User: What is the target?

Reply: It is bacterial RuvC, the endonuclease that resolves Holliday junctions. The site spans exposed strands and a neighbouring helix rich in acidic residues.

User: Here is the target sequence: MKNRVIGIDPGLSSTGYGILDFNRDKFKPLEGGVAKTVISDNLETRLKSIFDDIREVVIEYKPKIMAVEDLHSRYRNLKTAIIMGHARGVVCLVASQFHIPVFHYQPTQIKNIITGSGRADKIQIQRSVSRLLNLNFDSLNEHVADAYAAAICYSMMFNNVSYK

And the starting 64-residue minibinder: MRITPAEVLEIAREEGIDLRKAADGFPPARTPEELQAAARRLSREARGMTREEFARELRRLYRR

The two are predicted to dock like this:
Amino acid sequence: MKNRVIGIDPGLSSTGYGILDFNRDKFKPLEGGVAKTVISDNLETRLKSIFDDIREVVIEYKPKIMAVEDLHSRYRNLKTAIIMGHARGVVCLVASQFHIPVFHYQPTQIKNIITGSGRADKIQIQRSVSRLLNLNFDSLNEHVADAYAAAICYSMMFNNVSYK
Amino acid sequence: MRITPAEVLEIAREEGIDLRKAADGFPPARTPEELQAAARRLSREARGMTREEFARELRRLYRR
Repeated sequence: MKNRVIGIDPGLSSTGYGILDFNRDKFKPLEGGVAKTVISDNLETRLKSIFDDIREVVIEYKPKIMAVEDLHSRYRNLKTAIIMGHARGVVCLVASQFHIPVFHYQPTQIKNIITGSGRADKIQIQRSVSRLLNLNFDSLNEHVADAYAAAICYSMMFNNVSYK
Repeated sequence: MRITPAEVLEIAREEGIDLRKAADGFPPARTPEELQAAARRLSREARGMTREEFARELRRLYRR
């Protein structure tokens, strides 16, 4: 039985995803990519683009679990938080259609599990993800790194495995 | 508006780009199934690009 998780970094302009197989102490990345939208399109069209792209990925890889980064309670810009909520809602709708349970992780949880520090910056997250998945740091898109980080967070908590 | 996976394959052929090779962030596509998956991923990531912009991006990714 494969332990396959899709990690999601929601965003209206770019939603990162990362498909990961894991088995106890091994992680195998299958695909990491970005669902992009066209900035000049209206909101409903942009949301449909995210829905269609994530649905395609789910159909292709058939993950058993979805791990999504939760909204940071300290988002200072209300409009940004609302926009992130829209993207998250669309992704969760895909998961519901395929009966995929969704696990939400706080940014500080993900950072702590991935790097050992809940205050890790973006570069530290990218480095840790690259090391854990044996990927090239210089080629790793930031949204893809964040998506993989959510997937790894789930995988580590599921297997209770330490990578310190 | 989206360059389809079939158009991805067509543009790669026109540019002389071999999607079976590894590129930055793109693993080698060694089977027909992997080739189709690469085309689908590239199609998603090309959203909003013109055909010329996408051809330029393919050259950037695969000619290194």

Reply: All structures and binding outcomes here come from computation, not measurement. Mutations are in the binder, and each step is compared with the best design so far.

User: Would p.Ala37Tyr improve on the starting design?

Reply: No, it is a large predicted setback. Ala37, in the binder's second helix, only grazes target Glu31, Glu60 and Tyr61. The variant has no reliable pose, so the ring's difficulty in this design is unexplained.

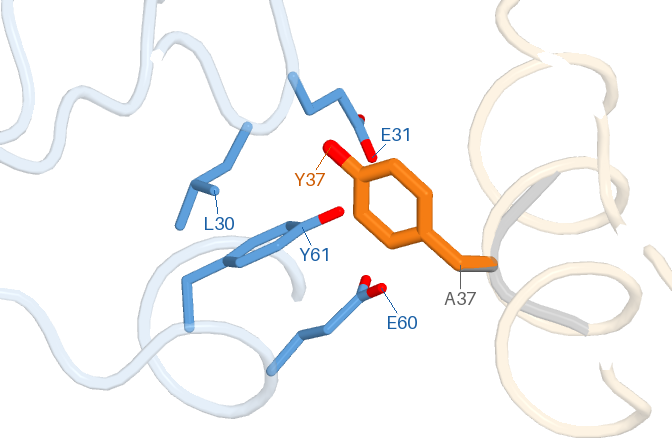
p.Ala37Tyr overlaid on the earlier pose near target Glu31, Glu60 and Tyr61, with the old side chain gray, the new orange and target residues blue. Only one of the repeated predictions is pictured each time, with dashes for its possible hydrogen bonds; the description keeps to bonds found in a majority of the models.

User: In what direction, if any, would p.Glu45Ser move binding?

Reply: Downward, in the prediction. Binder Glu45, on the same helix, hydrogen-bonds to the backbone of target Val34. Serine may be too short to reach that strand, though the variant's placement is uncertain.

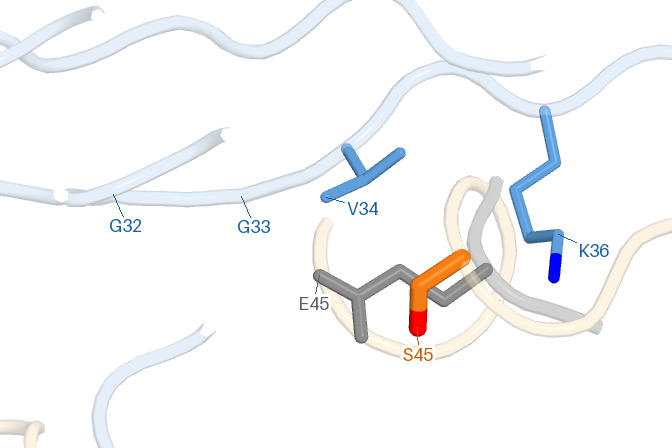
p.Glu45Ser beside target Gly33 and Val34.

User: Does p.Arg41Tyr leave binding unchanged?

Reply: No, predicted binding falls sharply. Binder Arg41 lies against target Glu31 and hydrogen-bonds to the Gly32 backbone. No dependable pose emerges, but a rigid, neutral ring plausibly suits this spot less than a flexible cation.

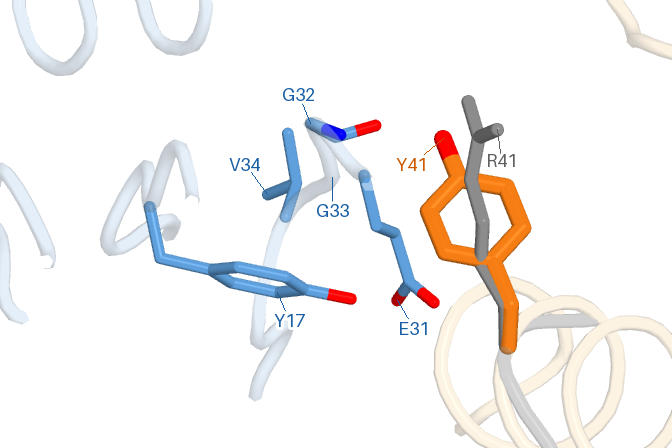
p.Arg41Tyr overlaid on the earlier pose near target Glu31 and Gly32.

User: What is the expected outcome of p.Arg44Glu?

Reply: Probably much weaker binding, with no trustworthy pose. Binder Arg44 forms salt bridges with target Glu31 and Glu56, hydrogen-bonds to Tyr17 and rests against Asp53 and Val57. Glutamate among those acids would likely be repelled.

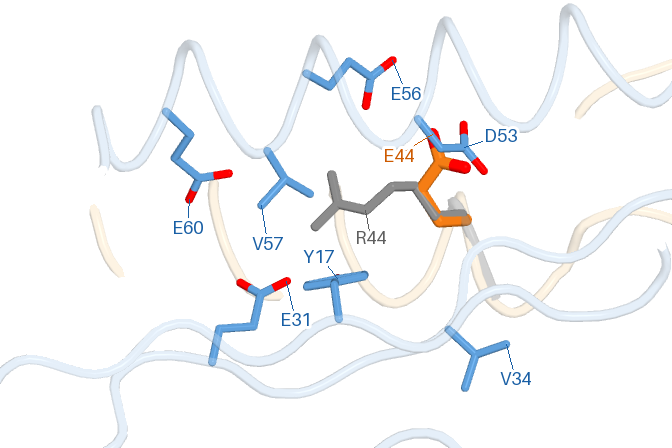
p.Arg44Glu overlaid on the earlier pose among target Tyr17, Glu31 and Glu56.

User: Would p.Arg2Ala/p.Glu45Ile give us a better binder?

Reply: No, it is predicted to be far worse. Alanine cannot make binder Arg2's salt bridges to target Asp53 and Glu56, and isoleucine's side chain cannot hydrogen-bond to the Val34 backbone. The pose is unresolved, and neither mutation can be singled out.

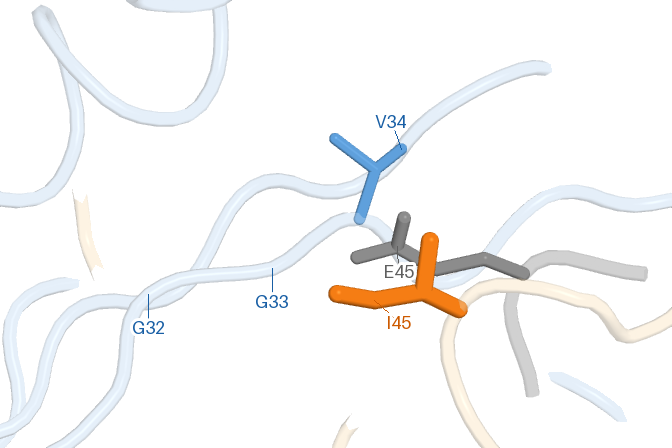
p.Glu45Ile next to target Gly33 and Val34.

User: Which way would p.Arg41Asn move binding?

Reply: Steeply down, as modelled, and without a settled pose. Asparagine can hydrogen-bond, but like tyrosine it lacks arginine's charge and long flexible stem, which may be what matters beside target Glu31.

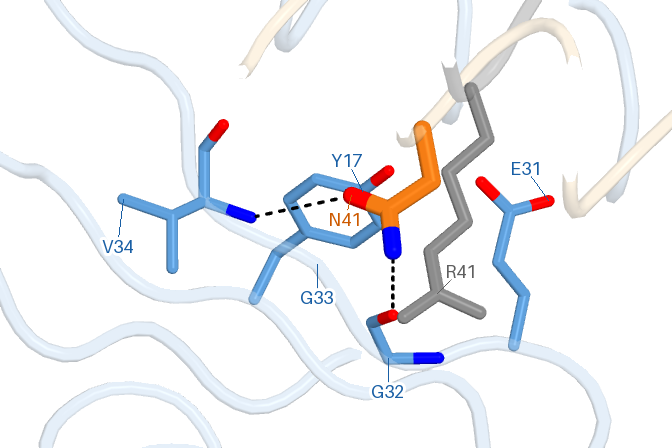
p.Arg41Asn near target Glu31 and Gly32.

User: Does binding stay the same with p.Arg2Pro?

Reply: No, computed binding goes down. Proline in the binder's N-terminal loop cannot pair with target Asp53 or Glu56, and it restricts the backbone. With the placement unclear, either could be responsible.

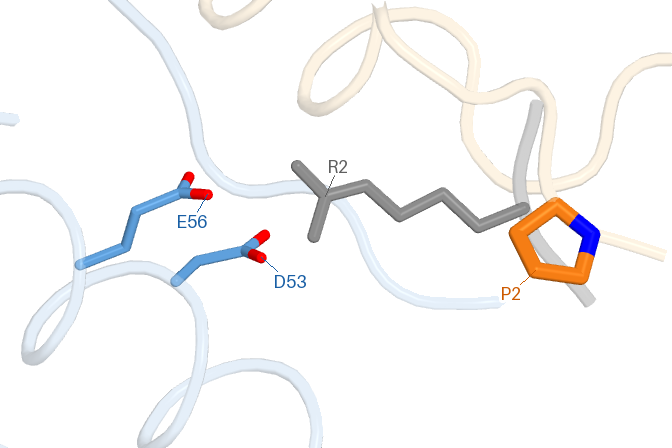
p.Arg2Pro with target Asp53 and Glu56.

User: What should we expect from p.Asp24Asn/p.Arg47Lys?

Reply: Probably improved binding, making this the best design so far. Both positions are in binder loops. Asp24 only brushes target Ser139, whereas Asn24 packs against it. Lys47 keeps arginine's salt bridge to target Asp53 and hydrogen bond to the Lys36 backbone. It gives up packing on Thr37 and Val38, but leans on Lys36 and now hydrogen-bonds to Ser49.

Elsewhere, the binder's Gly25 backbone bonds to target Ser139 and binder Phe26 settles onto Glu31 and Gly32, while Arg41 loses its bond to Gly32. Shedding a negative charge near an acidic surface may help, but the credit belongs to the pair.

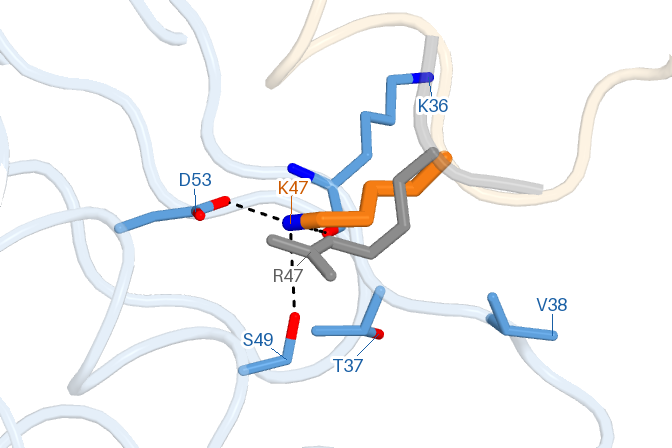
p.Arg47Lys among target Lys36, Ser49 and Asp53.

User: Would adding p.Ala23Pro improve on that?

Reply: Yes, it is a large predicted improvement and is carried forward. Neither residue at binder position 23 holds a steady target contact. However, neighbouring Asn24 gains a backbone-to-backbone hydrogen bond with target Asn136, while Gly25 loses its bond to Ser139. Proline may stiffen the loop in a favorable shape.

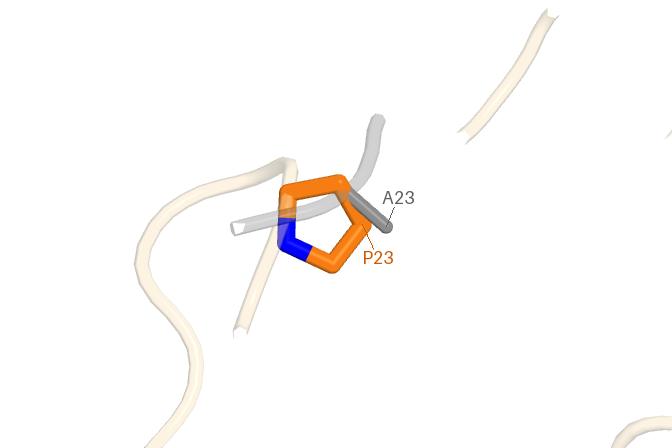
p.Ala23Pro, with no target residue close enough to draw.

User: Where would p.Arg40Met take binding?

Reply: Downward, by prediction. Arg40, on the binder's second helix, packs against target Glu56 and forms a salt bridge with Glu60. Methionine preserves only the packing, suggesting that the charge contributes.

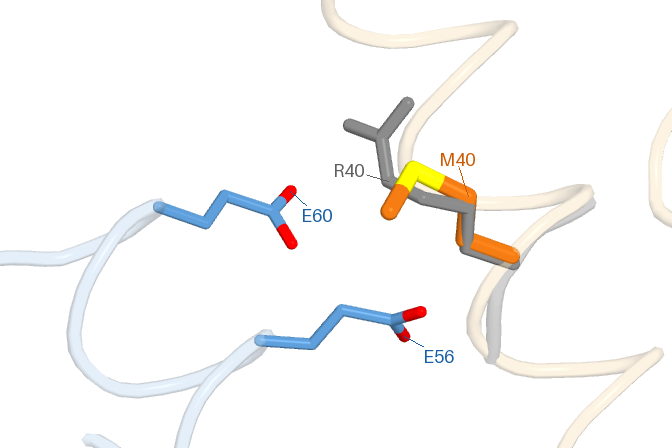
p.Arg40Met facing target Glu56 and Glu60.

User: Is binding unaffected by p.Arg44Tyr?

Reply: No, it is predicted to drop heavily, and the variant has no convincing pose. Tyrosine offers a hydroxyl, but nothing to replace binder Arg44's salt bridges with target Glu31 and Glu56.

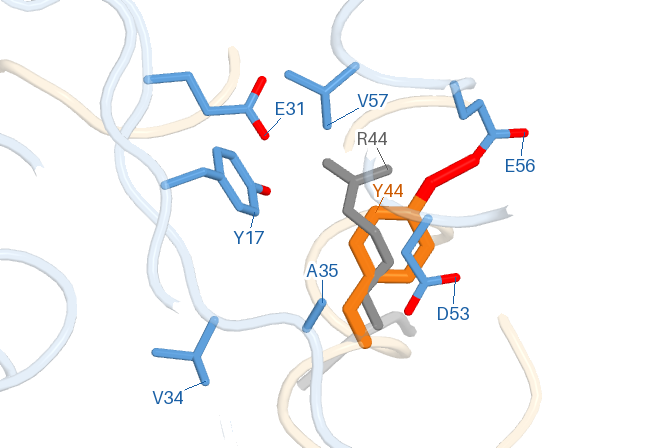
p.Arg44Tyr near target Tyr17, Glu31 and Glu56.

User: What is the likely result of p.Arg40Leu?

Reply: Much diminished binding is predicted. Leucine loses the salt bridge to target Glu60 and hardly reaches Glu56, and binder Arg44 slips off target Val57. Being shorter and branched, leucine seems a poorer stand-in for arginine's stem than methionine.

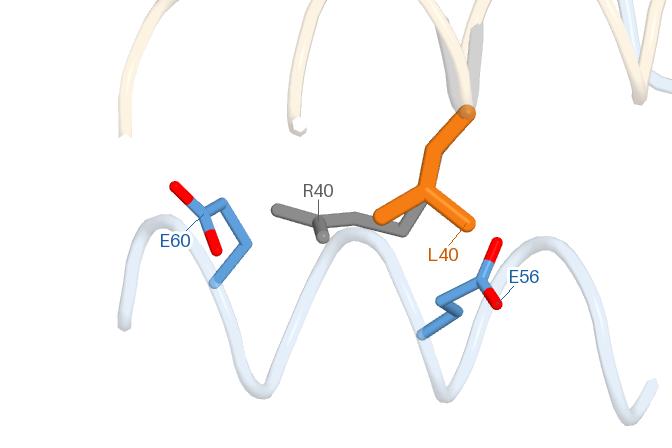
p.Arg40Leu beside target Glu56 and Glu60.

User: Would p.Phe26Thr/p.Tyr62Phe beat the best design so far?

Reply: No, it is a predicted setback. Binder Phe26 nestles against target Pro29, Glu31, Gly32, Leu135 and Tyr148. Threonine keeps only the packing on Glu31 and adds a hydrogen bond to the Gly32 backbone. The binder loop finds new bonds to target Asn141 and Tyr148 but loses the one to Asn136.

Position 62, in the binder's third helix, has no lasting target contact either way. Losing the ring at 26 is thus the likelier cause, though it is not isolated.

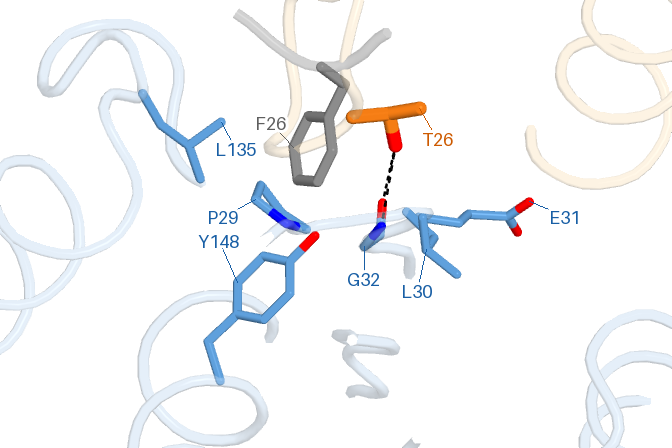
p.Phe26Thr among target Pro29, Glu31, Gly32, Leu135 and Tyr148.

User: In what direction, if any, would p.Arg2Lys shift binding?

Reply: In none; predicted binding stays about level, so arginine remains. In this design binder Arg2 only skims target Asp53, and lysine makes no steady contact, so there appears to be little to lose.

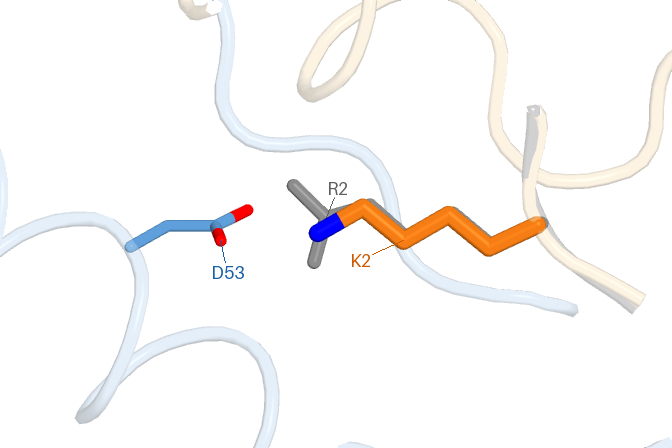
p.Arg2Lys near target Asp53.

User: Does p.Glu45Lys leave binding as it is?

Reply: No, modelled binding goes far down. Binder Glu45 packs against target Val34 and bonds to its backbone, while lysine holds no contact. The pose shifts: binder Arg44 gains packing on Glu56, but Asn24 lets go of target Asn136, and Phe26 leaves Pro29 and Glu31. As with serine, this suggests the strand wants a hydrogen-bond acceptor with enough reach.

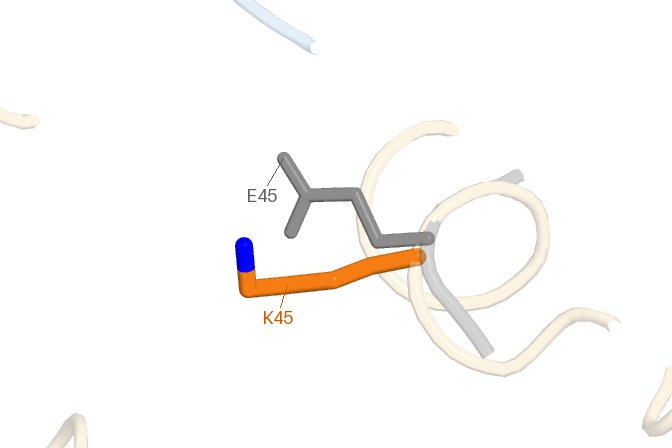
p.Glu45Lys with the old binder overlaid on the new pose and no target residue near enough to draw.

User: What outcome is expected for p.Arg44Met?

Reply: Probably far weaker binding. Methionine packs against target Tyr17, Asp53 and Val57 and keeps the backbone bond to Lys36, but the salt bridges and the Tyr17 hydrogen bond disappear. Together with glutamate and tyrosine, it points to a need for arginine's charged head.

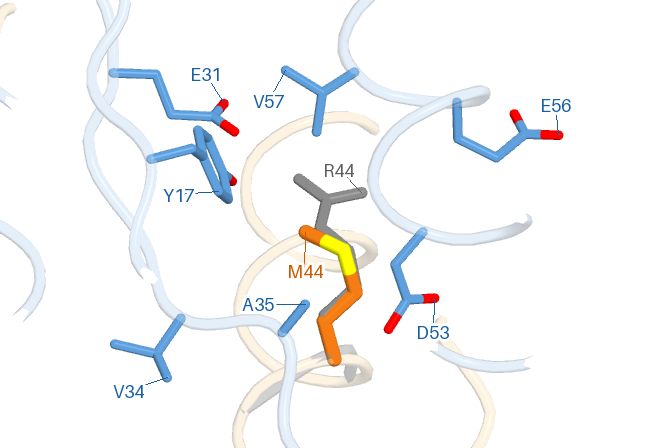
p.Arg44Met among target Tyr17, Asp53 and Val57.

User: Would p.Ala37Tyr improve the best design so far?

Reply: Yes, it is a predicted improvement and is kept. Where alanine makes only glancing contact, binder Tyr37 packs against target Glu60 and Tyr61 and hydrogen-bonds to the Glu60 backbone. Binder Arg44 also gains a salt bridge to Glu60.

The same mutation fares badly in the starting design, so its value depends on context. Perhaps the intervening mutations seat the binder so that the ring fits.

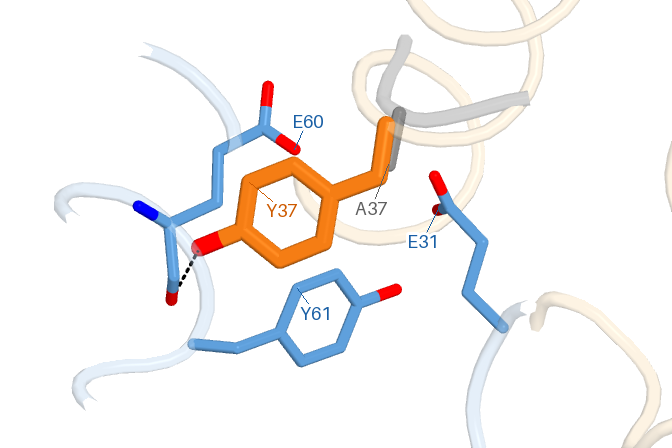
p.Ala37Tyr beside target Glu60 and Tyr61.

User: Which way would p.Asn24Thr/p.Phe26Trp move binding?

Reply: Sharply downward, in the prediction. Binder Asn24 hydrogen-bonds with target Asn136 and Ser139, and Phe26 fits against the stretch from Pro29 to Gly32, plus Leu135 and Tyr148. Branched threonine might distort the loop, or tryptophan might be too bulky. No reliable pose emerges, and the effects cannot be separated.

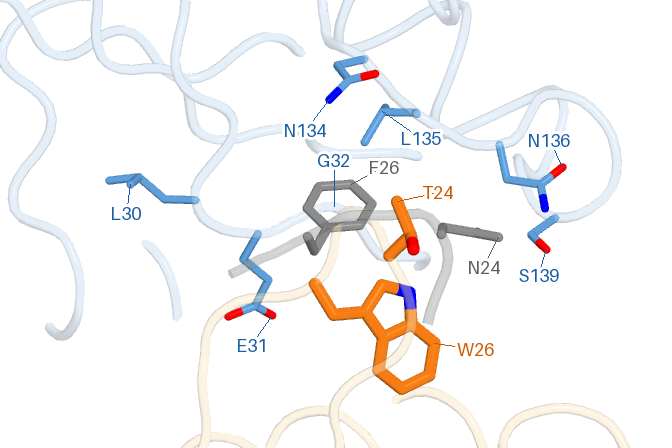
p.Asn24Thr/p.Phe26Trp near target Glu31, Leu135, Asn136 and Ser139.

User: Which design is best overall?

Reply: The one carrying p.Ala23Pro/p.Asp24Asn/p.Ala37Tyr/p.Arg47Lys. It is predicted to bind far better than the start, with a confidently modelled interface.

Its sequence is: MRITPAEVLEIAREEGIDLRKAPNGFPPARTPEELQYAARRLSREAKGMTREEFARELRRLYRR

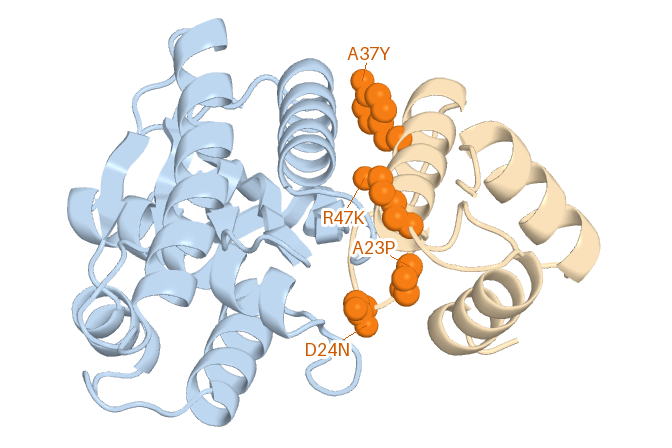
The final complex, with the target pale blue, the binder pale orange and side chains that differ from the start as orange spheres.

User: What does this target want from a binder?

Reply: The predictions favor long, positive side chains facing its acids. Binder Arg44 engages target Glu31, Glu56 and Glu60, Arg40 pairs with Glu60, Arg41 lies along Glu31, and Lys47 meets Asp53 and Ser49. Position 45 instead favors glutamate, which reaches the target's Val34 backbone.

In the binder loop, they favor Pro23, apparently for shape, Asn24 against target Asn136 and Ser139, and Phe26 against the largely hydrophobic patch around Pro29, Leu135 and Tyr148. Tyr37 adds contact with target Glu60 and Tyr61, but helps only in the design already changed at 23, 24 and 47.

They argue against neutral replacements at 40, 41 and 44, charge reversal at 44 or 45, serine at 45 and proline at 2. Resizing the ring at 26 also looks unfavorable, though that evidence comes only from paired mutations.